Shaping a minibinder against a 5'-nucleotidase C-terminal domain

A binder at this site has to cover oily side chains while accommodating the charged groups scattered among them. Burying a nonpolar surface is generally favorable, but taking water away from a charge is costly unless a partner replaces it. The target is a 5'-nucleotidase C-terminal domain-containing protein from Flavobacteriaceae, and the binder is a 63-residue protein with three helices and a loop at its tail. All structures and binding outcomes here come from computation, and none has been measured.

Target sequence: MEIKHFVIIITLFLSFSCSKEPQKLREIKASQININDSLSQVTEIENFIKPKRDYIKSDLNKVLCYNPEYLSKKAINLNTALGNLMADIVYEQVNPIFHERTQKDIDFVLLNYGGIRATIPEGNVTTRTAYEVMPFENSIEVVELPYEAILKIADYLIKNKKAHPVSKQFHLEISPTDAIRNYTIKGEIPNKNQTYNVATSDYLLSGGDNMEFFKDSIQTTSLDYLIRKAMIDYFAKQDTLKTATDKRLYLYK

Starting binder sequence: MSEIERALKLAKRFLEEYSGVTVSDEFIEKLRKHSGDNIDEVLISVLFLAPQAKKGDSLRRYR

This is the structural model for those sequences.
Amino acid sequence: MEIKHFVIIITLFLSFSCSKEPQKLREIKASQININDSLSQVTEIENFIKPKRDYIKSDLNKVLCYNPEYLSKKAINLNTALGNLMADIVYEQVNPIFHERTQKDIDFVLLNYGGIRATIPEGNVTTRTAYEVMPFENSIEVVELPYEAILKIADYLIKNKKAHPVSKQFHLEISPTDAIRNYTIKGEIPNKNQTYNVATSDYLLSGGDNMEFFKDSIQTTSLDYLIRKAMIDYFAKQDTLKTATDKRLYLYK
Amino acid sequence: MSEIERALKLAKRFLEEYSGVTVSDEFIEKLRKHSGDNIDEVLISVLFLAPQAKKGDSLRRYR
């Protein structure tokens, strides 16, 4: 209990100081150092971490690619550039694996808005960037859903009003009166005689964010592949990030 | 006890002490599996994960 209070107090102090320009770099280093220093009273933990700290910093600072434009989860009319990127990353990294195993393709990706925990600043994208944006141990699942569940997804997104990340194959336009204006998957209106392969997280599949439509799953393929790892693998293949601002999920006002 | 087993025991203790939530054996096995028995990845994951628990986040679904 004391360790948590000590870390909270230090973190709040450094966050307040981060409002000044040169403090962003200092605060990032201090935040991680202070977390370890806050645990100095727990001698076993401190002694185990301390010898590895410089190596861990080097590993985290590995540059993977360049980001030319600030990215955040902040949504305008449910459209979020960072959310779009994360969902498209999952599609690109996972669809080849899923196709090789099943001879089928993923229809779209759905992640949760609350899973986005940081921004991607303009500049170097590093291993640290991926850990900051997606710190959770959420693994990718591909879930076969019936037509009825596909309809429930639209109803959920309309009612929930959060910019949950979806890949570019998913398209939902919502009227000012919360009606479906347009709903397509891979350019086609949902088909009552079809099932859909949706990539998502184990967190959402297990009931996270009350996405109850995942209970309608027919079959699940577990990939043992973290969203964060997919991000790192994707970034390592890029020279410069390209982002999507298309209105794949969009609420008209 | 192997170094990876010590790292995982420490990770569990750190997460529980920092967050005040219970960390299941299932979550620890998941952490080991995804790290590929890499101690550095375990420690890195824990350092970024621990602050999230105070916001009512994903650690609670593994209790």

In the starting model, the binder's first helix lies against target Glu44, Ile45 and Phe48, and its second meets target Glu137, Asp202 and Asp224. The third runs from target Lys52 past Tyr131 to Phe136, and the tail reaches target Tyr203. Each step makes one substitution in the parent sequence, meaning the best design so far, and is judged against it.

The first step changes binder Asp40 to Ile, early in the third helix. The aspartate forms a salt bridge with target Lys52 and rests against Tyr55. The substitution is predicted to strengthen binding, and it joins the parent sequence. Isoleucine touches target Lys52 and Tyr55 and also reaches Ile56. The binder shifts, letting its Glu3 pair with Lys52 and its Arg60 meet target Tyr203. Covering more nonpolar surface while the lysine finds another partner probably explains the gain.

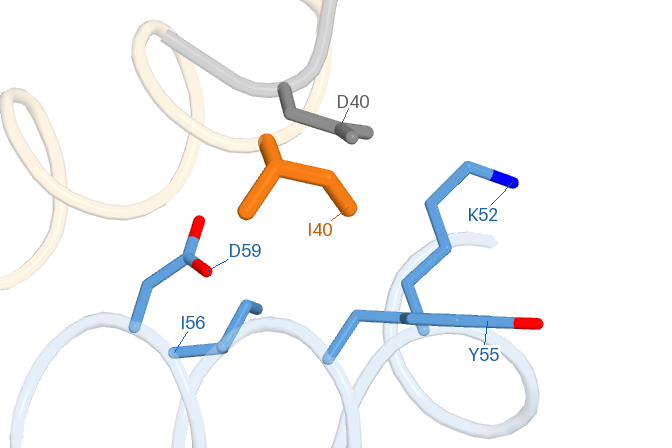
Binder Asp40 to Ile near target Lys52, Tyr55, Ile56 and Asp59, with the old side chain gray, the new one orange and target residues blue. Throughout, dashed lines are the polar contacts of just the one model drawn; the text goes by what most predictions agree on, which may be fewer bonds.

Next comes Ser45 to Ile, in the same helix, where the serine hydrogen-bonds to target Glu137 and Arg228. This is expected to hurt, so serine stays. Isoleucine still touches Glu137 but offers no hydrogen bonds, and the displaced binder loses its Arg60 contact with target Tyr203. A new hydrogen bond from binder Glu41 to target Tyr131 does not compensate. The likely cost is crowding charged groups with a side chain that cannot satisfy them.

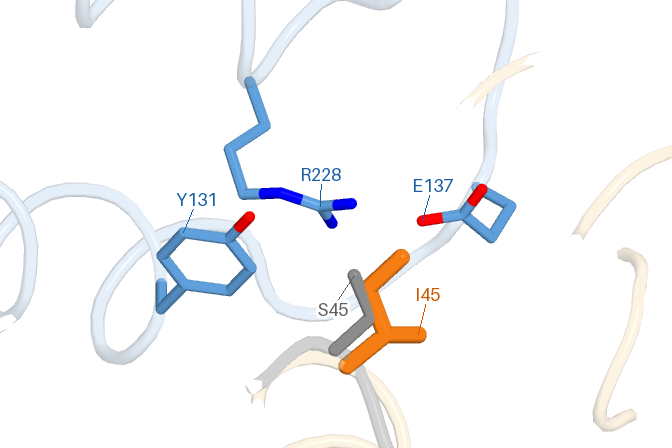
Binder Ser45 to Ile, with target Tyr131, Glu137 and Arg228.

Pro51 to Lys alters a third-helix residue that has no consistent contact with the target. The change is predicted to be harmless but no improvement, and proline is kept. Lysine forms a salt bridge with target Glu132, while the binder moves and its Phe48 loses touch with target Arg128. These effects may cancel, and an exposed salt bridge often adds little because water already serves both charges well.

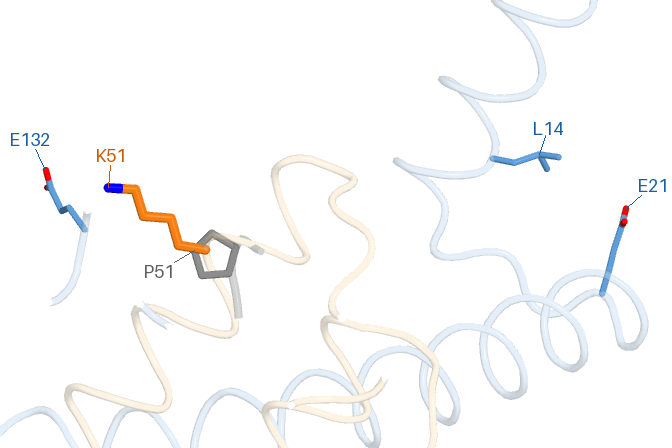
Binder Pro51 to Lys, with target Leu14, Glu21 and Glu132.

Binder Phe48, in the middle of the third helix, sits among target Leu14, Leu60, Arg128, Tyr131 and Glu132. Changing Phe48 to Leu is predicted to weaken binding greatly, and the ring is retained. Leucine reaches only Tyr131, and as the binder repositions, its tail loses contacts with target Phe136 and Tyr203. Being hydrophobic is apparently not enough here: the broad ring seems to span a space that leucine cannot fill.

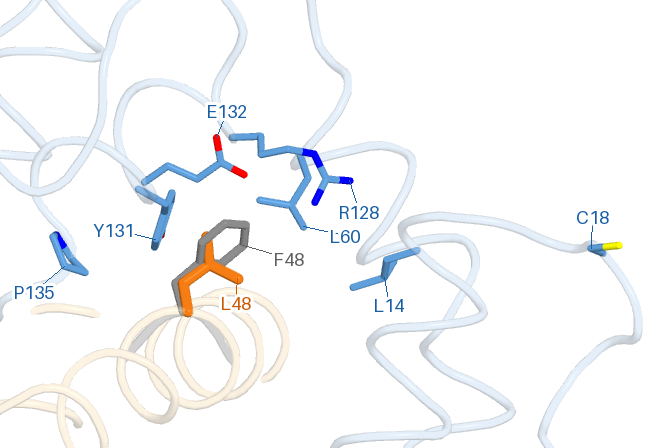
Binder Phe48 to Leu, with target Leu14, Leu60, Arg128, Tyr131 and Glu132.

In the first helix, Glu17 to Arg replaces a residue that only grazes target Lys29, Ile33 and Gln41. Predicted binding stays about level, leaving the parent sequence as it is. Arginine settles against target Gln41, with some movement of the binder. Tolerance of a full charge reversal suggests that charge matters little at this position.

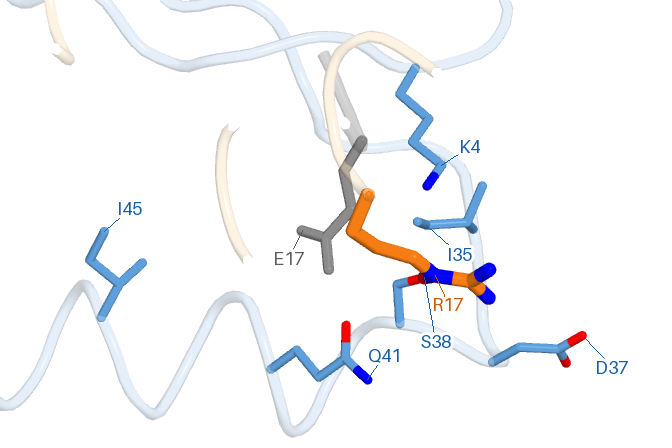
Binder Glu17 to Arg, with target Asp37, Ser38, Gln41 and Ile45.

One turn back along that helix, Arg13 forms a salt bridge with target Glu44. Arg13 to Tyr is expected neither to help nor to hurt, and arginine remains. Tyrosine instead lies against target His5 and hydrogen-bonds to it. The binder adjusts, with its Leu10 exchanging target Glu44 for Ile49. One set of contacts seems to stand in for another of similar worth.

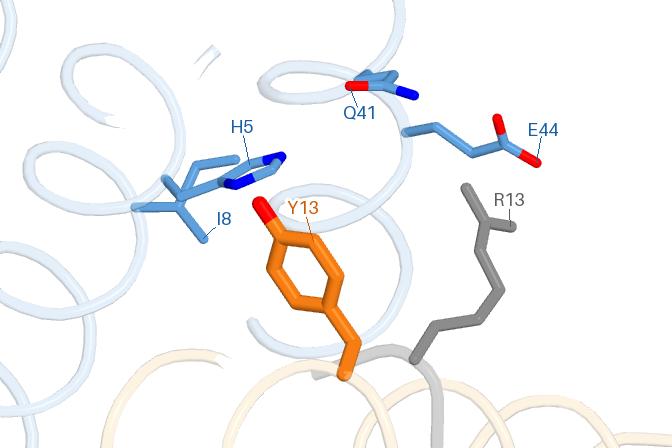
Binder Arg13 to Tyr, with target His5, Ile8, Gln41 and Glu44.

Ala53 to Tyr puts a large ring late in the third helix, where alanine makes no lasting target contact. The predicted effect is neutral, and the substitution is not adopted. Tyrosine merely brushes target Phe136. In the altered arrangement, binder Tyr62 meets Phe136, but Arg61 leaves it and Arg60 leaves target Tyr203. The added bulk appears to reshuffle the tail without improving the fit.

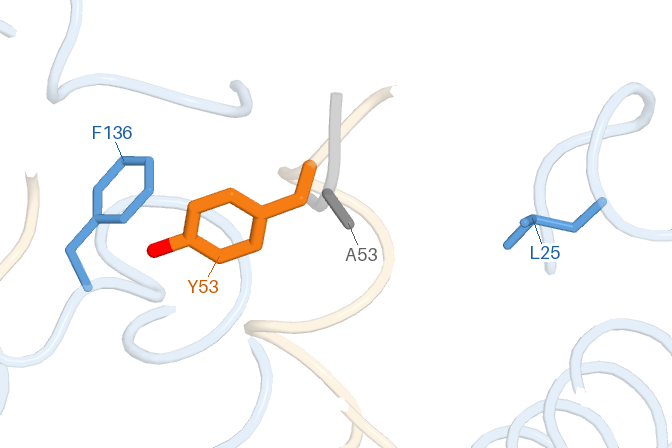
Binder Ala53 to Tyr, with target Leu25 and Phe136.

The next step returns to the first helix with Glu17 to Ile, again removing the glutamate's faint contacts with target Lys29, Ile33 and Gln41. This is predicted to be harmless, without any advantage, so glutamate stays. Isoleucine rests on target Gln41, as arginine does. Acidic, basic and nonpolar residues all fare alike, which suggests a peripheral position.

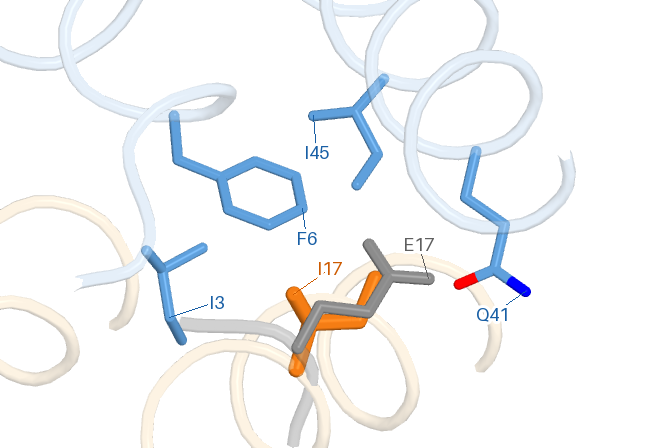
Binder Glu17 to Ile, with target Ile3, Phe6, Gln41 and Ile45.

Leu31 to Asn makes a second-helix position polar, where the leucine lies against target Glu137. The substitution is predicted to be very harmful and is dropped. The variant has no reliably modelled placement on the target, so its contacts cannot be read. The old contact alone does not explain so large a loss. Leucine may also help hold the binder's helices together, and asparagine is both less hydrophobic and a poorer helix former.

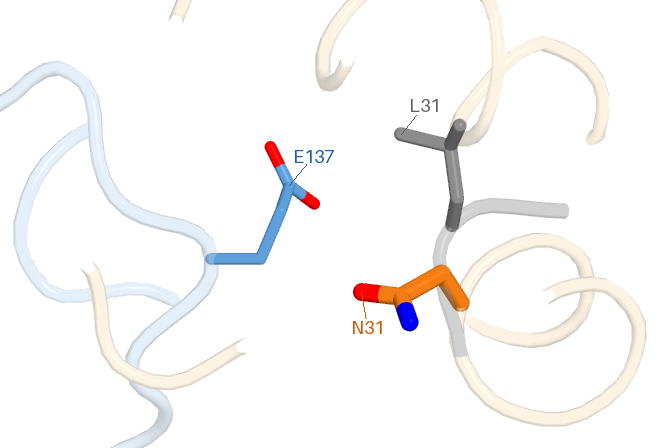
Binder Leu31 to Asn, overlaid on the parent's bound position, with target Glu137.

In the tail, Arg61 contacts target Phe136 and Tyr203. With Arg61 to Trp, expected binding hardly changes, and the parent sequence stands. Tryptophan keeps the contact with Phe136 but not with Tyr203. Its large ring may make up for the lost contact, or this position may simply contribute little.

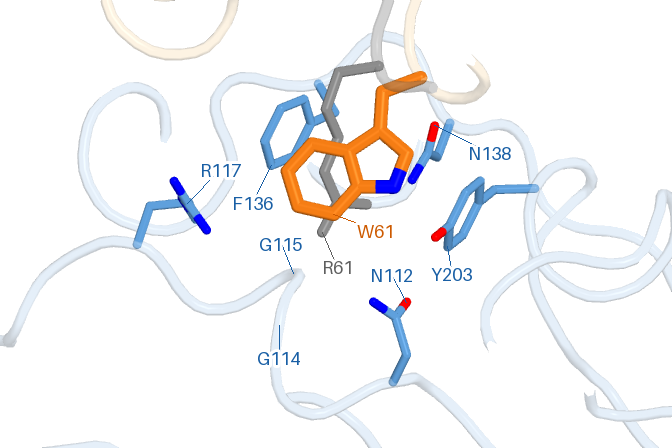
Binder Arg61 to Trp, with target Arg117, Phe136, Asn138 and Tyr203.

Arg61 to Lys keeps the positive charge beside the same target residues, Phe136 and Tyr203. This too is predicted to make little difference and is not kept. The binder moves, and lysine only skims target Phe136 and Asn138. Since even these weak contacts suffice, the better reading of both variants is that position 61 carries little of the interface.

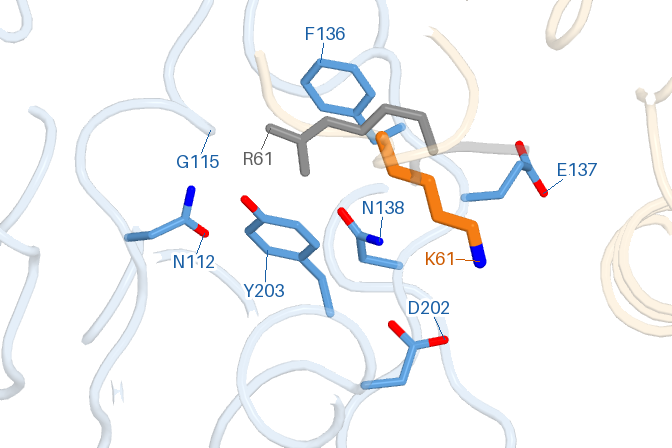
Binder Arg61 to Lys, with target Phe136, Asn138 and Tyr203.

The neighboring tail residue, Arg60, leans on target Tyr203. Changing Arg60 to His is expected to leave binding much as it is, and arginine is retained. Histidine has no persistent target contact, while binder Asp57 gains a salt bridge with target Arg117. The tail may be flexible enough to trade one modest interaction for another.

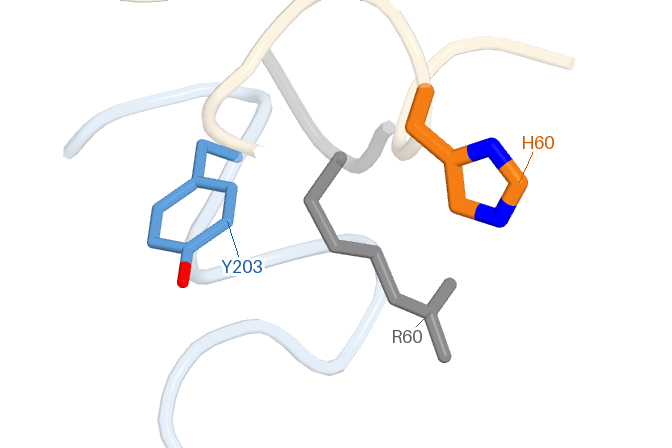
Binder Arg60 to His, with target Tyr203.

Ala7 to Asp introduces a charge in the first helix, where alanine's methyl group sits against target Phe48. A large weakening of binding is predicted, so alanine stays. The model gives no dependable bound arrangement for this variant. A plausible reason is that the carboxylate would be pressed against an aromatic ring and deprived of water, in a space suited to a small nonpolar group.

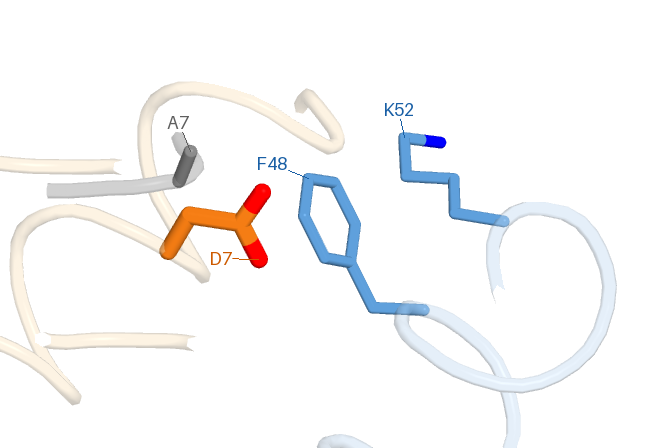
Binder Ala7 to Asp, overlaid on the parent's bound position, with target Phe48 and Lys52.

Ile40 to Pro revisits the third-helix residue that now touches target Lys52, Tyr55 and Ile56. It is predicted to be harmful, and isoleucine keeps its place. The binder shifts, and proline contacts Lys52 and Tyr55 but misses Ile56, just as the original aspartate does. Reaching Ile56 therefore looks important, although proline's rigid backbone may also play a part.

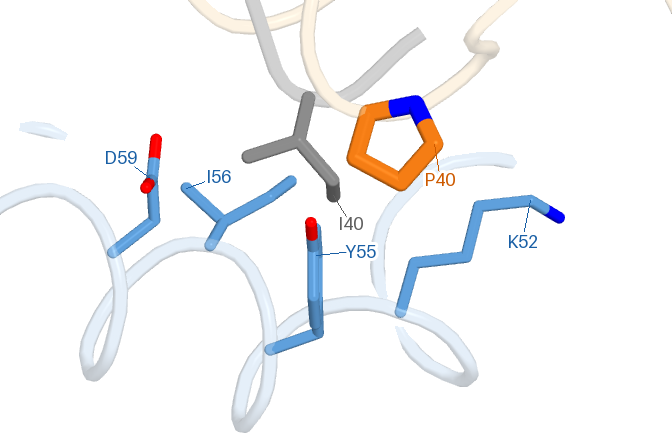
Binder Ile40 to Pro, with target Lys52, Tyr55, Ile56 and Asp59.

A turn further along, binder Ile44 nestles against target Ile56, Leu60 and Tyr131. Ile44 to Leu, a swap between isomers, is expected to hurt and is set aside. Leucine keeps Leu60 and Tyr131 but loses Ile56. The binder also moves, separating its Phe14 from target Ile45 and its Arg60 from target Tyr203. With size unchanged, the likely cause is shape: isoleucine branches closer to the backbone, which seems to suit this surface.

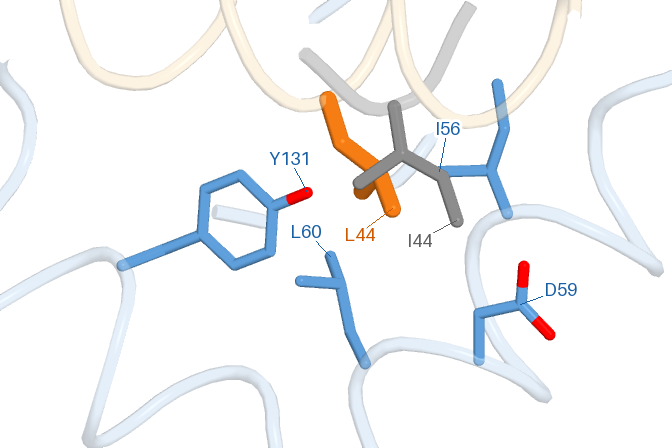
Binder Ile44 to Leu, with target Ile56, Asp59, Leu60 and Tyr131.

Gln52 to Glu changes a third-helix residue that hydrogen-bonds to target Arg117 and lies against Pro135 and Phe136. The substitution is predicted to be helpful and enters the parent sequence. Glutamate preserves those neighbors and forms a salt bridge with Arg117. Binder Asp57 also pairs with that arginine, although binder Lys55 brings a like charge close to it. The gain probably comes from adding a complementary charge to a shape that already fits.

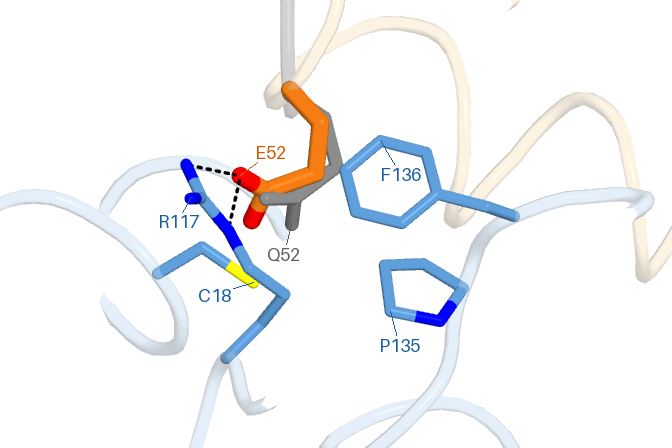
Binder Gln52 to Glu, with target Arg117, Pro135 and Phe136.

Arg13 to Lys, made in this updated parent sequence, shortens the first-helix residue that pairs with target Glu44. Binding is predicted to be about the same, and arginine is kept. Lysine holds no regular target contact, and binder Glu3 slips off target Phe48. Together with the tyrosine variant, this suggests that the bridge to Glu44 is dispensable.

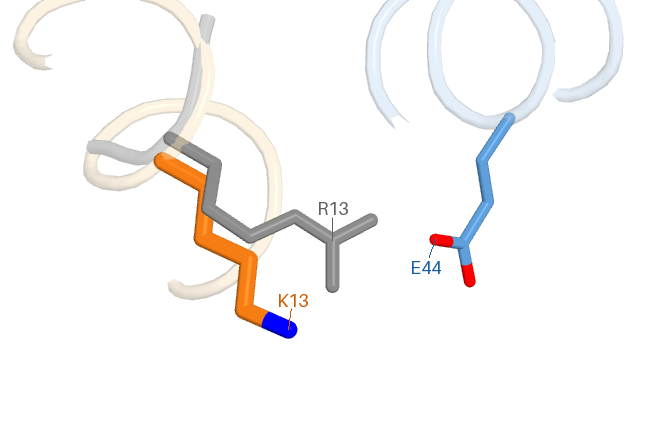
Binder Arg13 to Lys, with target Glu44.

The best design overall carries Asp40 to Ile and Gln52 to Glu. It is predicted to bind more strongly than the starting design, and its interface is modelled with confidence.

Final binder sequence: MSEIERALKLAKRFLEEYSGVTVSDEFIEKLRKHSGDNIIEVLISVLFLAPEAKKGDSLRRYR

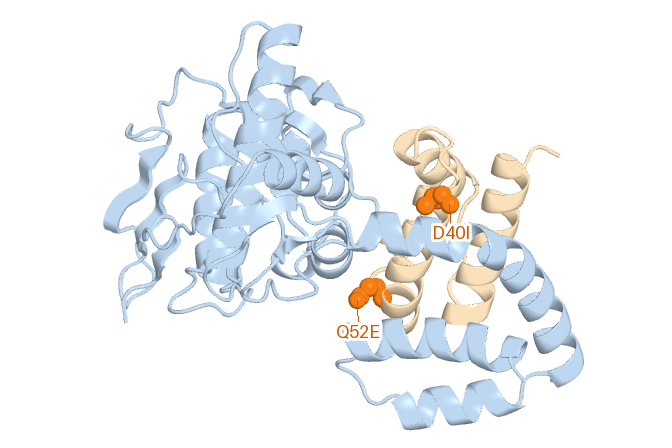
The whole final complex, with the target pale blue, the binder pale orange and the side chains that differ from the start as orange spheres.

For this target, the predictions favor a closely fitted nonpolar face on the binder's third helix. Isoleucines at binder positions 40 and 44 both reach target Ile56, and phenylalanine at 48 spans target Leu60, Arg128, Tyr131 and Glu132. Alongside them, the predictions favor polar groups with well-placed partners: serine at binder position 45 for target Glu137 and Arg228, and glutamate at 52 for target Arg117. They also favor keeping the binder's small Ala7 against target Phe48 and its hydrophobic Leu31 in the second helix.

The changes to avoid, by these predictions, are aspartate at binder position 7, asparagine at 31, aspartate or proline at 40, isoleucine at 45, and leucine at 44 or 48. Binder positions 13, 17, 51, 53, 60 and 61 accept the substitutions tried with no clear gain or loss. An extra contact at those positions is expected to matter less than matching shape and charge where the third helix meets the target.